A phenylalanine on one of the target's helices offers an aromatic patch in a site otherwise rich in arginine and lysine. The target is a DUF5615 domain-containing protein from a Flavobacteriales bacterium, and the binder is a 94-residue minibinder. All structures and outcomes here are computed predictions, with no experimental check.

Target sequence: MRFVADECLDARIIKRLVVDGHDLVVVRTELTGRKDEDVLRITRDRDAMLITEDKDFGELVFRLKAVHAGVVLVRMHGLTGAEQAQRVSQAVKDHGAELLNAFTVITGKRLRIRRG

Starting binder sequence: ESLRDKLKREKEVNFPESGEEESPEDLAFQLVLMIMYALRDEFSEEEMKRMTRKDYFEYVVNNPEIWEYLDDFMDSPEEREEVKEYIKEQAKLQ

Structure prediction before any mutation:
């Protein structure tokens, strides 16, 4: 699958998705308040799934006539990075097609998939 | 397609070894975002660009079908009350 993440996504999640063979781009912008706009544009241009830990970033989902492939919101603060990476990897493996055109939330307790 | 039909497309899977429970506040925000995502085609791109977090909460509070649908995501009456009260409070903020 194709993913776009901001730089705040846990590095172990990023690495695991790359090792699993997914195409993942990390958007970095250190100097401007335009990070959200850049992530949205790149996500749209690549027809990619947005993956993020930031629920405020999730508001960009509403600007989303431009993002058709879906969003994964990761909210697993009680787990180690390694545990989080394993759950994301397994969720994508088990539910891959169901994540397309969906808003997905992965927490320490459960996976919720809202298909659009 | 009706609002209720758009909202039916939920799947939930519990992990066998559960982590921490979600706070009512975090759950409320997640549910509101999931709902607004499901309904994104009801808004123009220009409208969505201008909407704030408060607007999302207001939309959910002011739509009885959505408001009733929220009950499907909560495990207990206490959680339901806490989540819905948080959403009402956020809808009132400046």
């Amino acid at each position: 699958m194709r993913f776009v993440a901001d730089e705040c996504l846990d590095a172990r999640i990023i690495k695991r998705l790359v090792v699993d063979g997914h195409d993942l781009v990390v958007v970095r912008t250190e100097l401007t308040g335009r990070k959200d706009e850049d992530v949205l544009r790149i996500t749209r241009d690549r027809d990619a799934m947005l993956i993020t830990e930031d629920k405020d970033f999730g508001e960009l989902v509403f600007r989303l006539k431009a993002v058709h492939a879906g969003v994964v919101l990761v909210r697993m603060h009680g787990l180690t990075g390694a545990e989080q990476a394993q759950r994301v990897s397994q969720a994508v493996k088990d539910h891959g097609a169901e994540l397309l055109n969906a808003f997905t939330v992965i927490t320490g307790k459960r996976l919720r998939i809202r298909r659009g | 397609e009706s609002l209720r039909d758009k909202l039916k497309r939920e799947k939930e899977v519990n992990f066998p070894e559960s982590g921490e429970e979600e706070s009512p506040e975090d759950l409320a925000f997640q549910l509101v975002l999931m709902i607004m995502y499901a309904l994104r085609d009801e808004f123009s791109e220009e409208e969505m660009k201008r909407m704030t977090r408060k607007d999302y909460f207001e939309y959910v509070v002011n739509n009885p079908e959505i408001w009733e649908y929220l009950d499907d995501f909560m495990d207990s009456p206490e959680e339901r009350e806490e989540v819905k009260e948080y959403i009402k409070e956020q809808a009132k903020l400046q």

The binder's short strand pairs with the target strand bearing Arg110, Arg112 and Arg114, while its second helix lies across target Phe103 and Phe62. Each design is made from the best so far, the incumbent, and compared with it. Residues belong to the binder unless assigned to the target.

## Design 1

Ser18 to Tyr is predicted to be harmful. The loop serine rests against target Lys109, whereas tyrosine only grazes it, suggesting that the ring finds no place to settle.

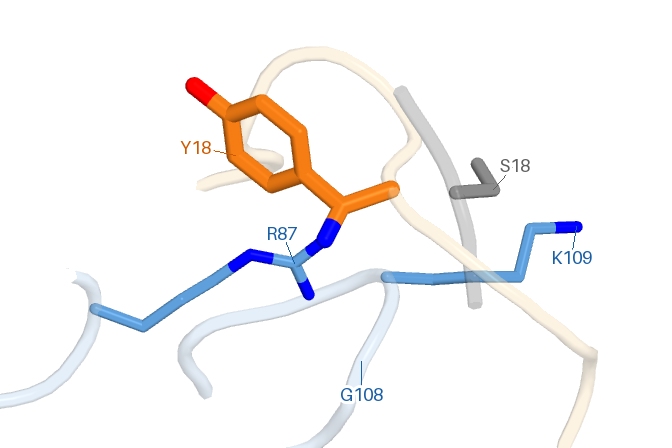
Ser18 to Tyr near target Arg87, Gly108 and Lys109, with the old side chain gray, the new one orange and target residues blue. Each close-up shows one of several predicted models, with close polar atoms joined by dashes; only those that persist from model to model count as bonds in the text.

## Design 2

Phe29 to Trp with Tyr37 to Phe scores level with the incumbent. On the second helix, Trp29 adds target Glu59 to its contact with target Lys55, and Phe37 additionally reaches target Asn101. Arg53 loses its packing against target Glu59, perhaps offsetting these gains.

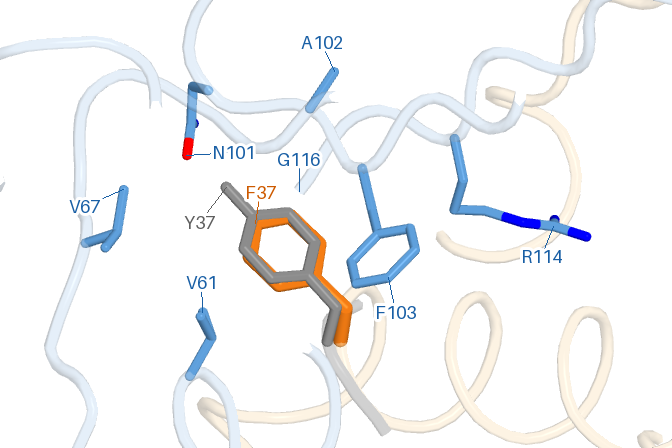
Tyr37 to Phe beside target Asn101, Ala102 and Phe103.

## Design 3

Tyr37 to Phe alone is predicted to be harmless but no improvement. Either ring lies against target Ala102 and Phe103, so the hydroxyl appears dispensable.

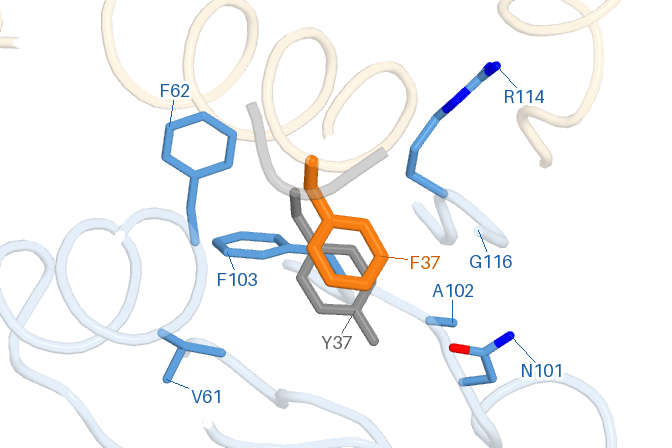
Tyr37 to Phe among target Phe62, Ala102, Phe103 and Arg114.

## Design 4

Arg40 to Pro comes out behind in the prediction. Both residues only skim target Lys65, but proline lacks the amide hydrogen a helix needs and may distort the second helix. Consistent with a shift, Met34 leaves target Phe103 and Arg9 leaves target Arg115.

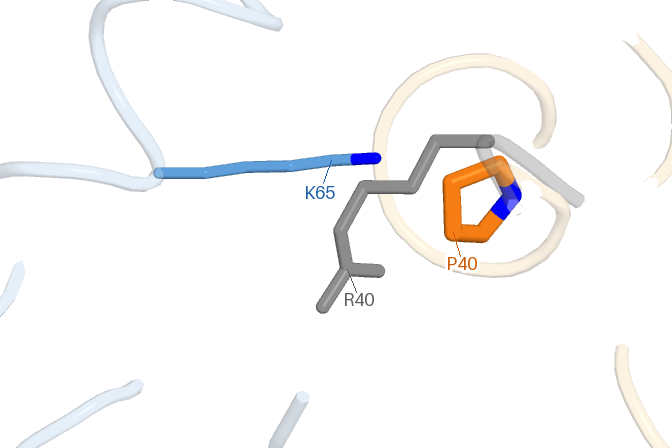
Arg40 to Pro near target Lys65, with the old binder superimposed on the new pose.

## Design 5

Val13 to Ile makes no appreciable difference to the prediction. The strand keeps its backbone hydrogen bond to target Leu111, and the larger side chain now meets that leucine and target His95. Meanwhile, Lys11 loses its packing with target Ile113.

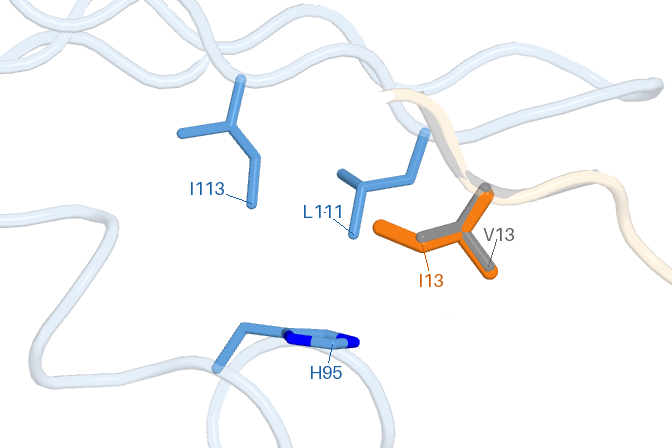
Val13 to Ile beside target His95, Leu111 and Ile113.

## Design 6

Met48 to Arg scores about the same as the incumbent. From the third helix, arginine preserves the contacts with target Phe62 and Arg63 and hydrogen-bonds to that phenylalanine's backbone. It also brings positive charge close to target Lys65, which may cancel the benefit.

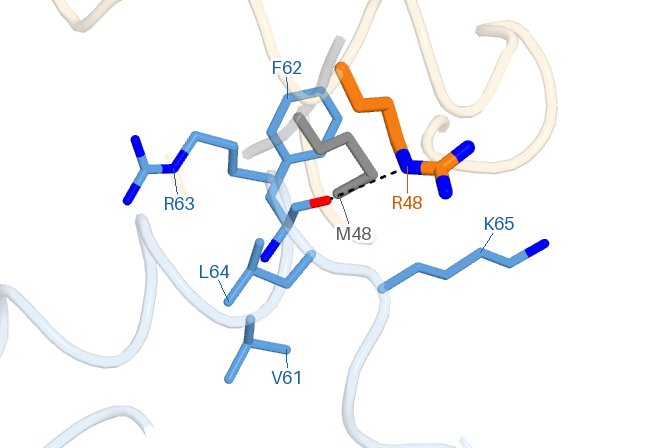
Met48 to Arg beside target Phe62, Arg63 and Lys65.

## Design 7

Lys11 to Tyr with Glu45 to Lys is expected to give a weaker binder. Tyr11 retains strand pairing with target Ile113 but forfeits the salt bridge to target Glu98 and the hydrogen bond to target His95. Position 45 stays peripheral on the third helix. The lost polar contacts are a plausible cause, though neither mutation is tested alone.

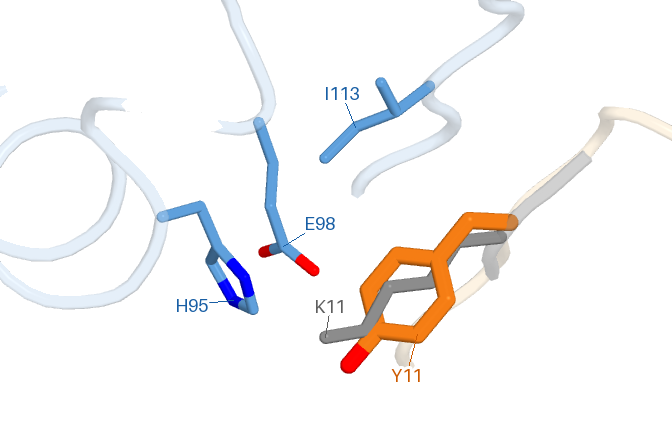
Lys11 to Tyr beside target His95, Glu98 and Ile113.

## Design 8

Glu20 to Lys is neutral in the prediction. The glutamate sits against target Gly78, while lysine merely brushes the target's loops. Neither forms a salt bridge, which may explain why reversing the charge matters little.

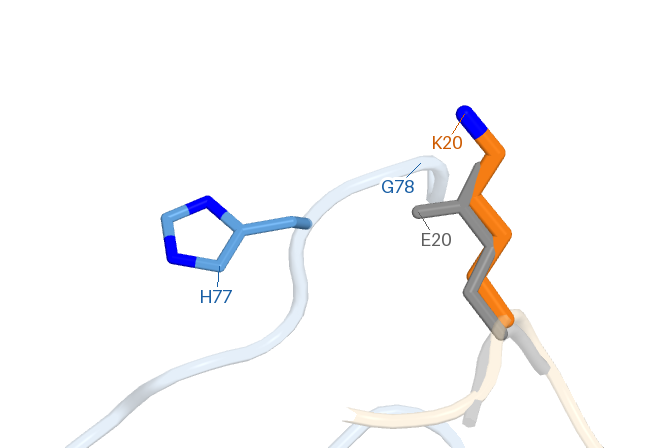
Glu20 to Lys near target His77 and Gly78.

## Design 9

Val13 to Asp with Asp41 to Tyr scores below the incumbent. Tyr41, late in the second helix, gains packing with target Lys65 and a hydrogen bond to target His68. Asp13 keeps the strand pairing but puts a charge against hydrophobic target Leu111. That mismatch and aspartate's poor strand propensity could be responsible, but the two mutations are not separated.

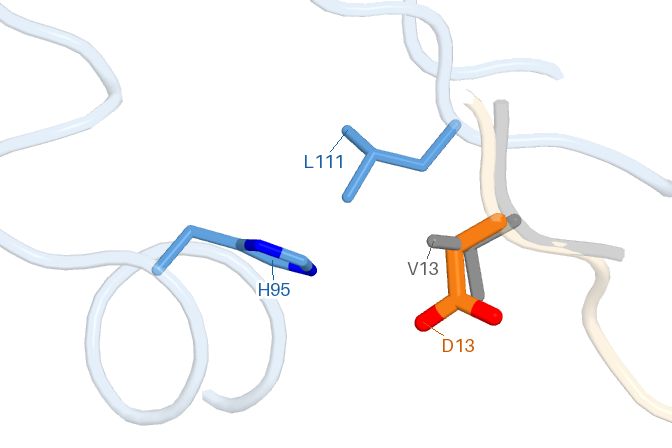
Val13 to Asp beside target His95 and Leu111.

## Design 10

Asp41 to Thr is predicted to be harmless, without any gain. Aspartate makes only a glancing contact with target Lys65 and threonine has no lasting partner, so little seems to be at stake.

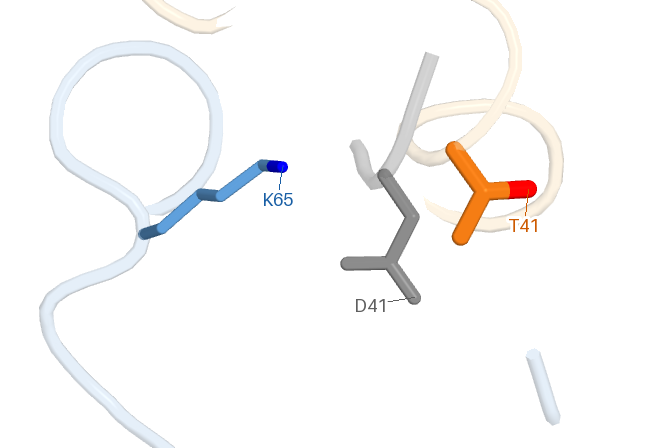
Asp41 to Thr near target Lys65.

## Design 11

With Phe15 to Met and Asp26 to Asn, the design falls behind in the prediction. Just beyond the strand, Met15 keeps most of the ring's contacts but exchanges target Ile106 for Leu111. On the second helix, uncharged Asn26 gives up salt bridges to target Lys55 and Arg75. Either loss could matter.

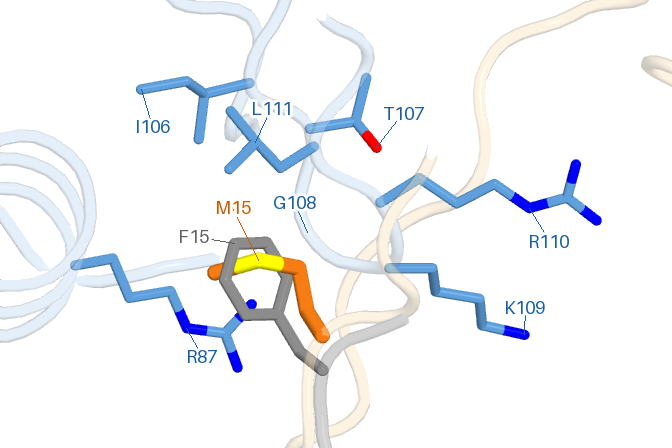
Phe15 to Met among target Arg87, Ile106, Lys109, Arg110 and Leu111.

## Design 12

Glu17 to Asp with Phe43 to Arg scores on a par with the incumbent. Asp17 loses a backbone hydrogen bond to target Arg87, while Arg43 keeps one to target Lys65. Both loop positions originally engage the target through the backbone, which may explain their tolerance.

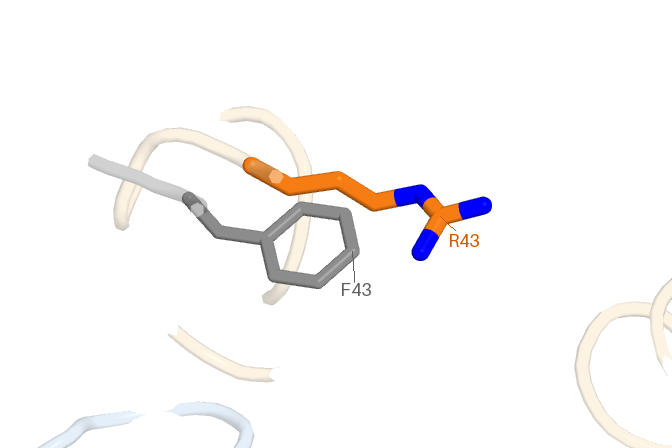
Phe43 to Arg, with no target residue close enough to be drawn.

## Design 13

Glu12 to Lys with Phe15 to Ile is predicted to be harmful. Salt bridges from the strand to target Arg110 and Arg112 give way to a close approach of positive charges. Ile15, like Met15 earlier, misses target Ile106. Repulsion and a less complete fit may both contribute.

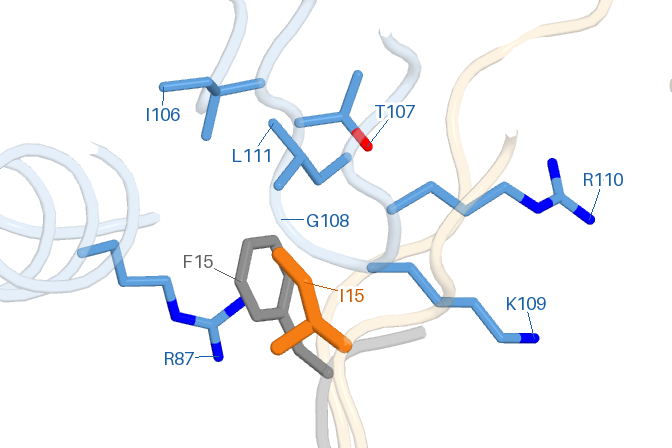
Phe15 to Ile among target Arg87, Ile106, Lys109 and Arg110.

## Design 14

Leu33 to Met with Met48 to Arg comes out ahead in the prediction and becomes the incumbent. On the second helix, Met33 retains target Glu59 but lets go of target Gly58 and Phe103. Arg48 again hydrogen-bonds to the backbone of target Phe62, and Glu21 replaces Glu22 as a salt-bridge partner of target Arg112. Since Arg48 alone is neutral, the gain probably involves Met33, by itself or in combination, though its contacts do not show why.

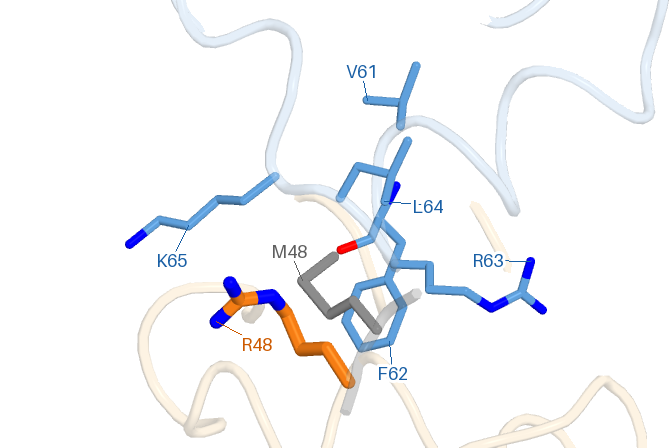
Met48 to Arg beside target Phe62, Arg63 and Lys65.

## Design 15

Lys11 to Arg with Glu17 to Ala is expected to make a weaker binder. Arg11 preserves the salt bridge to target Glu98 but no longer lies against target His95. Ala17 loses the backbone hydrogen bond to target Arg87, although design 12 tolerates that loss. Arg9 also parts from target Arg115, and no single cause stands out.

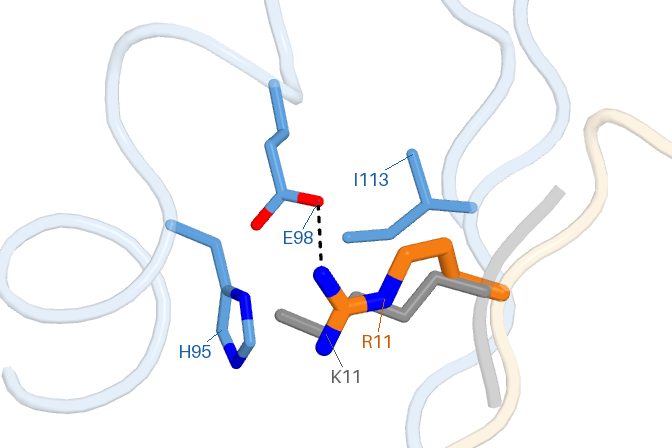
Lys11 to Arg beside target His95, Glu98 and Ile113.

## Design 16

Glu12 to Thr leaves the prediction essentially unchanged. Threonine, well suited to a strand, stays against target Arg110 but forms neither of glutamate's salt bridges. Removing the negative charge thus appears tolerable, unlike the reversal that accompanies the decline in design 13.

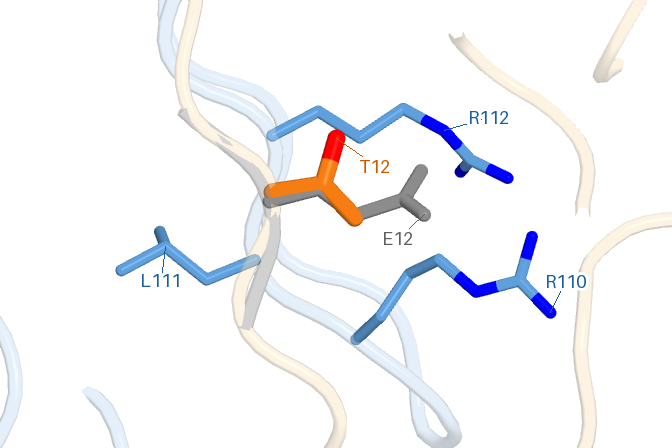
Glu12 to Thr beside target Arg110, Leu111 and Arg112.

## Design 17

Glu10 to Ile scores far above the incumbent and replaces it. Just before the strand, both side chains lie against target Arg114, and the outgoing glutamate has no salt bridge there in the design it is compared with. Isoleucine may better suit the arginine's hydrocarbon stem and favor an extended backbone. Nearby, Arg9 shifts from target Arg115 to Arg114 and Val13 reaches target His95, but these contacts hardly explain so large a gain.

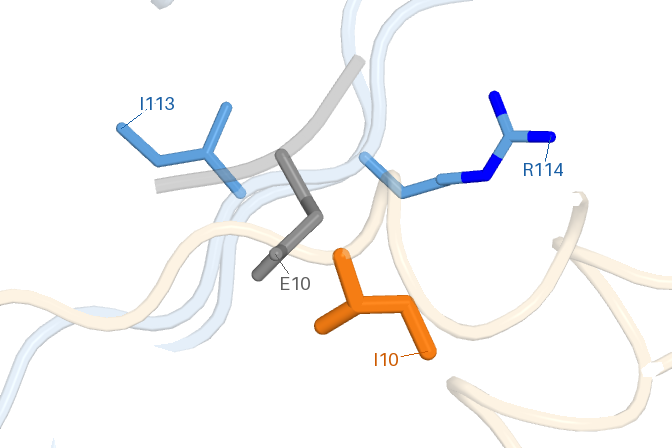
Glu10 to Ile beside target Ile113 and Arg114.

## Design 18

Lys6 to Arg with Met36 to Ala is predicted to be very harmful. On the first helix, Arg6 keeps the backbone hydrogen bond to target Arg114. On the second, Ala36 still touches target Phe62 but offers the ring much less hydrophobic surface. This truncation is the likelier cause, although it is not tested separately.

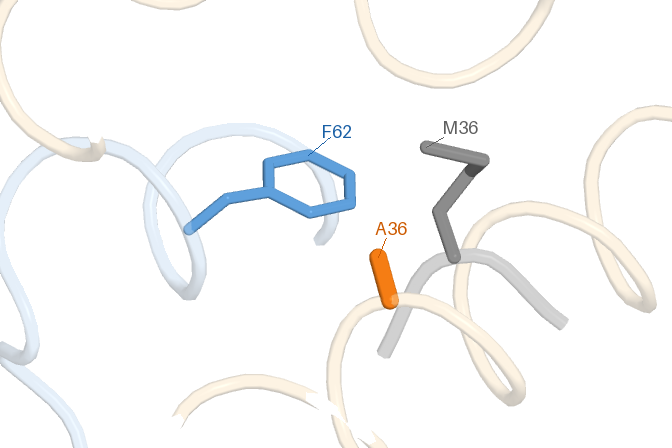
Met36 to Ala beside target Phe62.

## Design 19

Tyr56 to Met scores roughly even with the incumbent, which stays. From the fourth helix, methionine maintains contact with target Glu59 and Phe62 and extends to target Arg63. A flexible nonpolar chain apparently serves as well as a ring here.

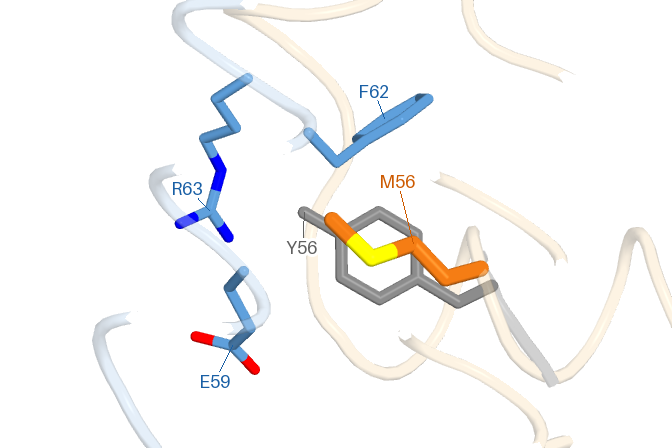
Tyr56 to Met beside target Glu59, Phe62 and Arg63.

## The final design and the target's preferences

The best overall is design 17, which carries Glu10 to Ile, Leu33 to Met and Met48 to Arg. It scores far above the starting binder, and its interface is predicted with confidence.

Final binder sequence: ESLRDKLKRIKEVNFPESGEEESPEDLAFQLVMMIMYALRDEFSEEERKRMTRKDYFEYVVNNPEIWEYLDDFMDSPEEREEVKEYIKEQAKLQ

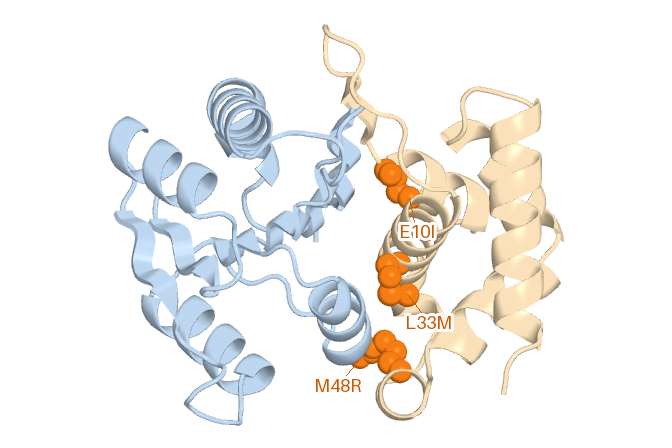
The final complex, with the target pale blue, the binder pale orange and the side chains that differ from the start as orange spheres.

The predictions favor a binder that pairs its backbone with target Lys109, Leu111 and Ile113, with isoleucine at position 10 against target Arg114 as the clearest single gain. Along this stretch they favor lysine at 11 for target Glu98, glutamate or threonine at 12, valine or isoleucine at 13, and phenylalanine at 15 reaching target Ile106.

On the helical side, they favor Met34 and an aromatic residue at 37 against target Phe103, and substantial nonpolar side chains at 36 and 56 around target Phe62. Met33 and Arg48 are favored as a pair, and Asp26 supplies a countercharge for target Arg75.

The predictions argue against tyrosine at 18 and proline at 40. On the less certain evidence of paired mutations, they also disfavor positive charge at 12, aspartate at 13, replacing Lys11, Phe15 or Asp26, and above all shrinking Met36.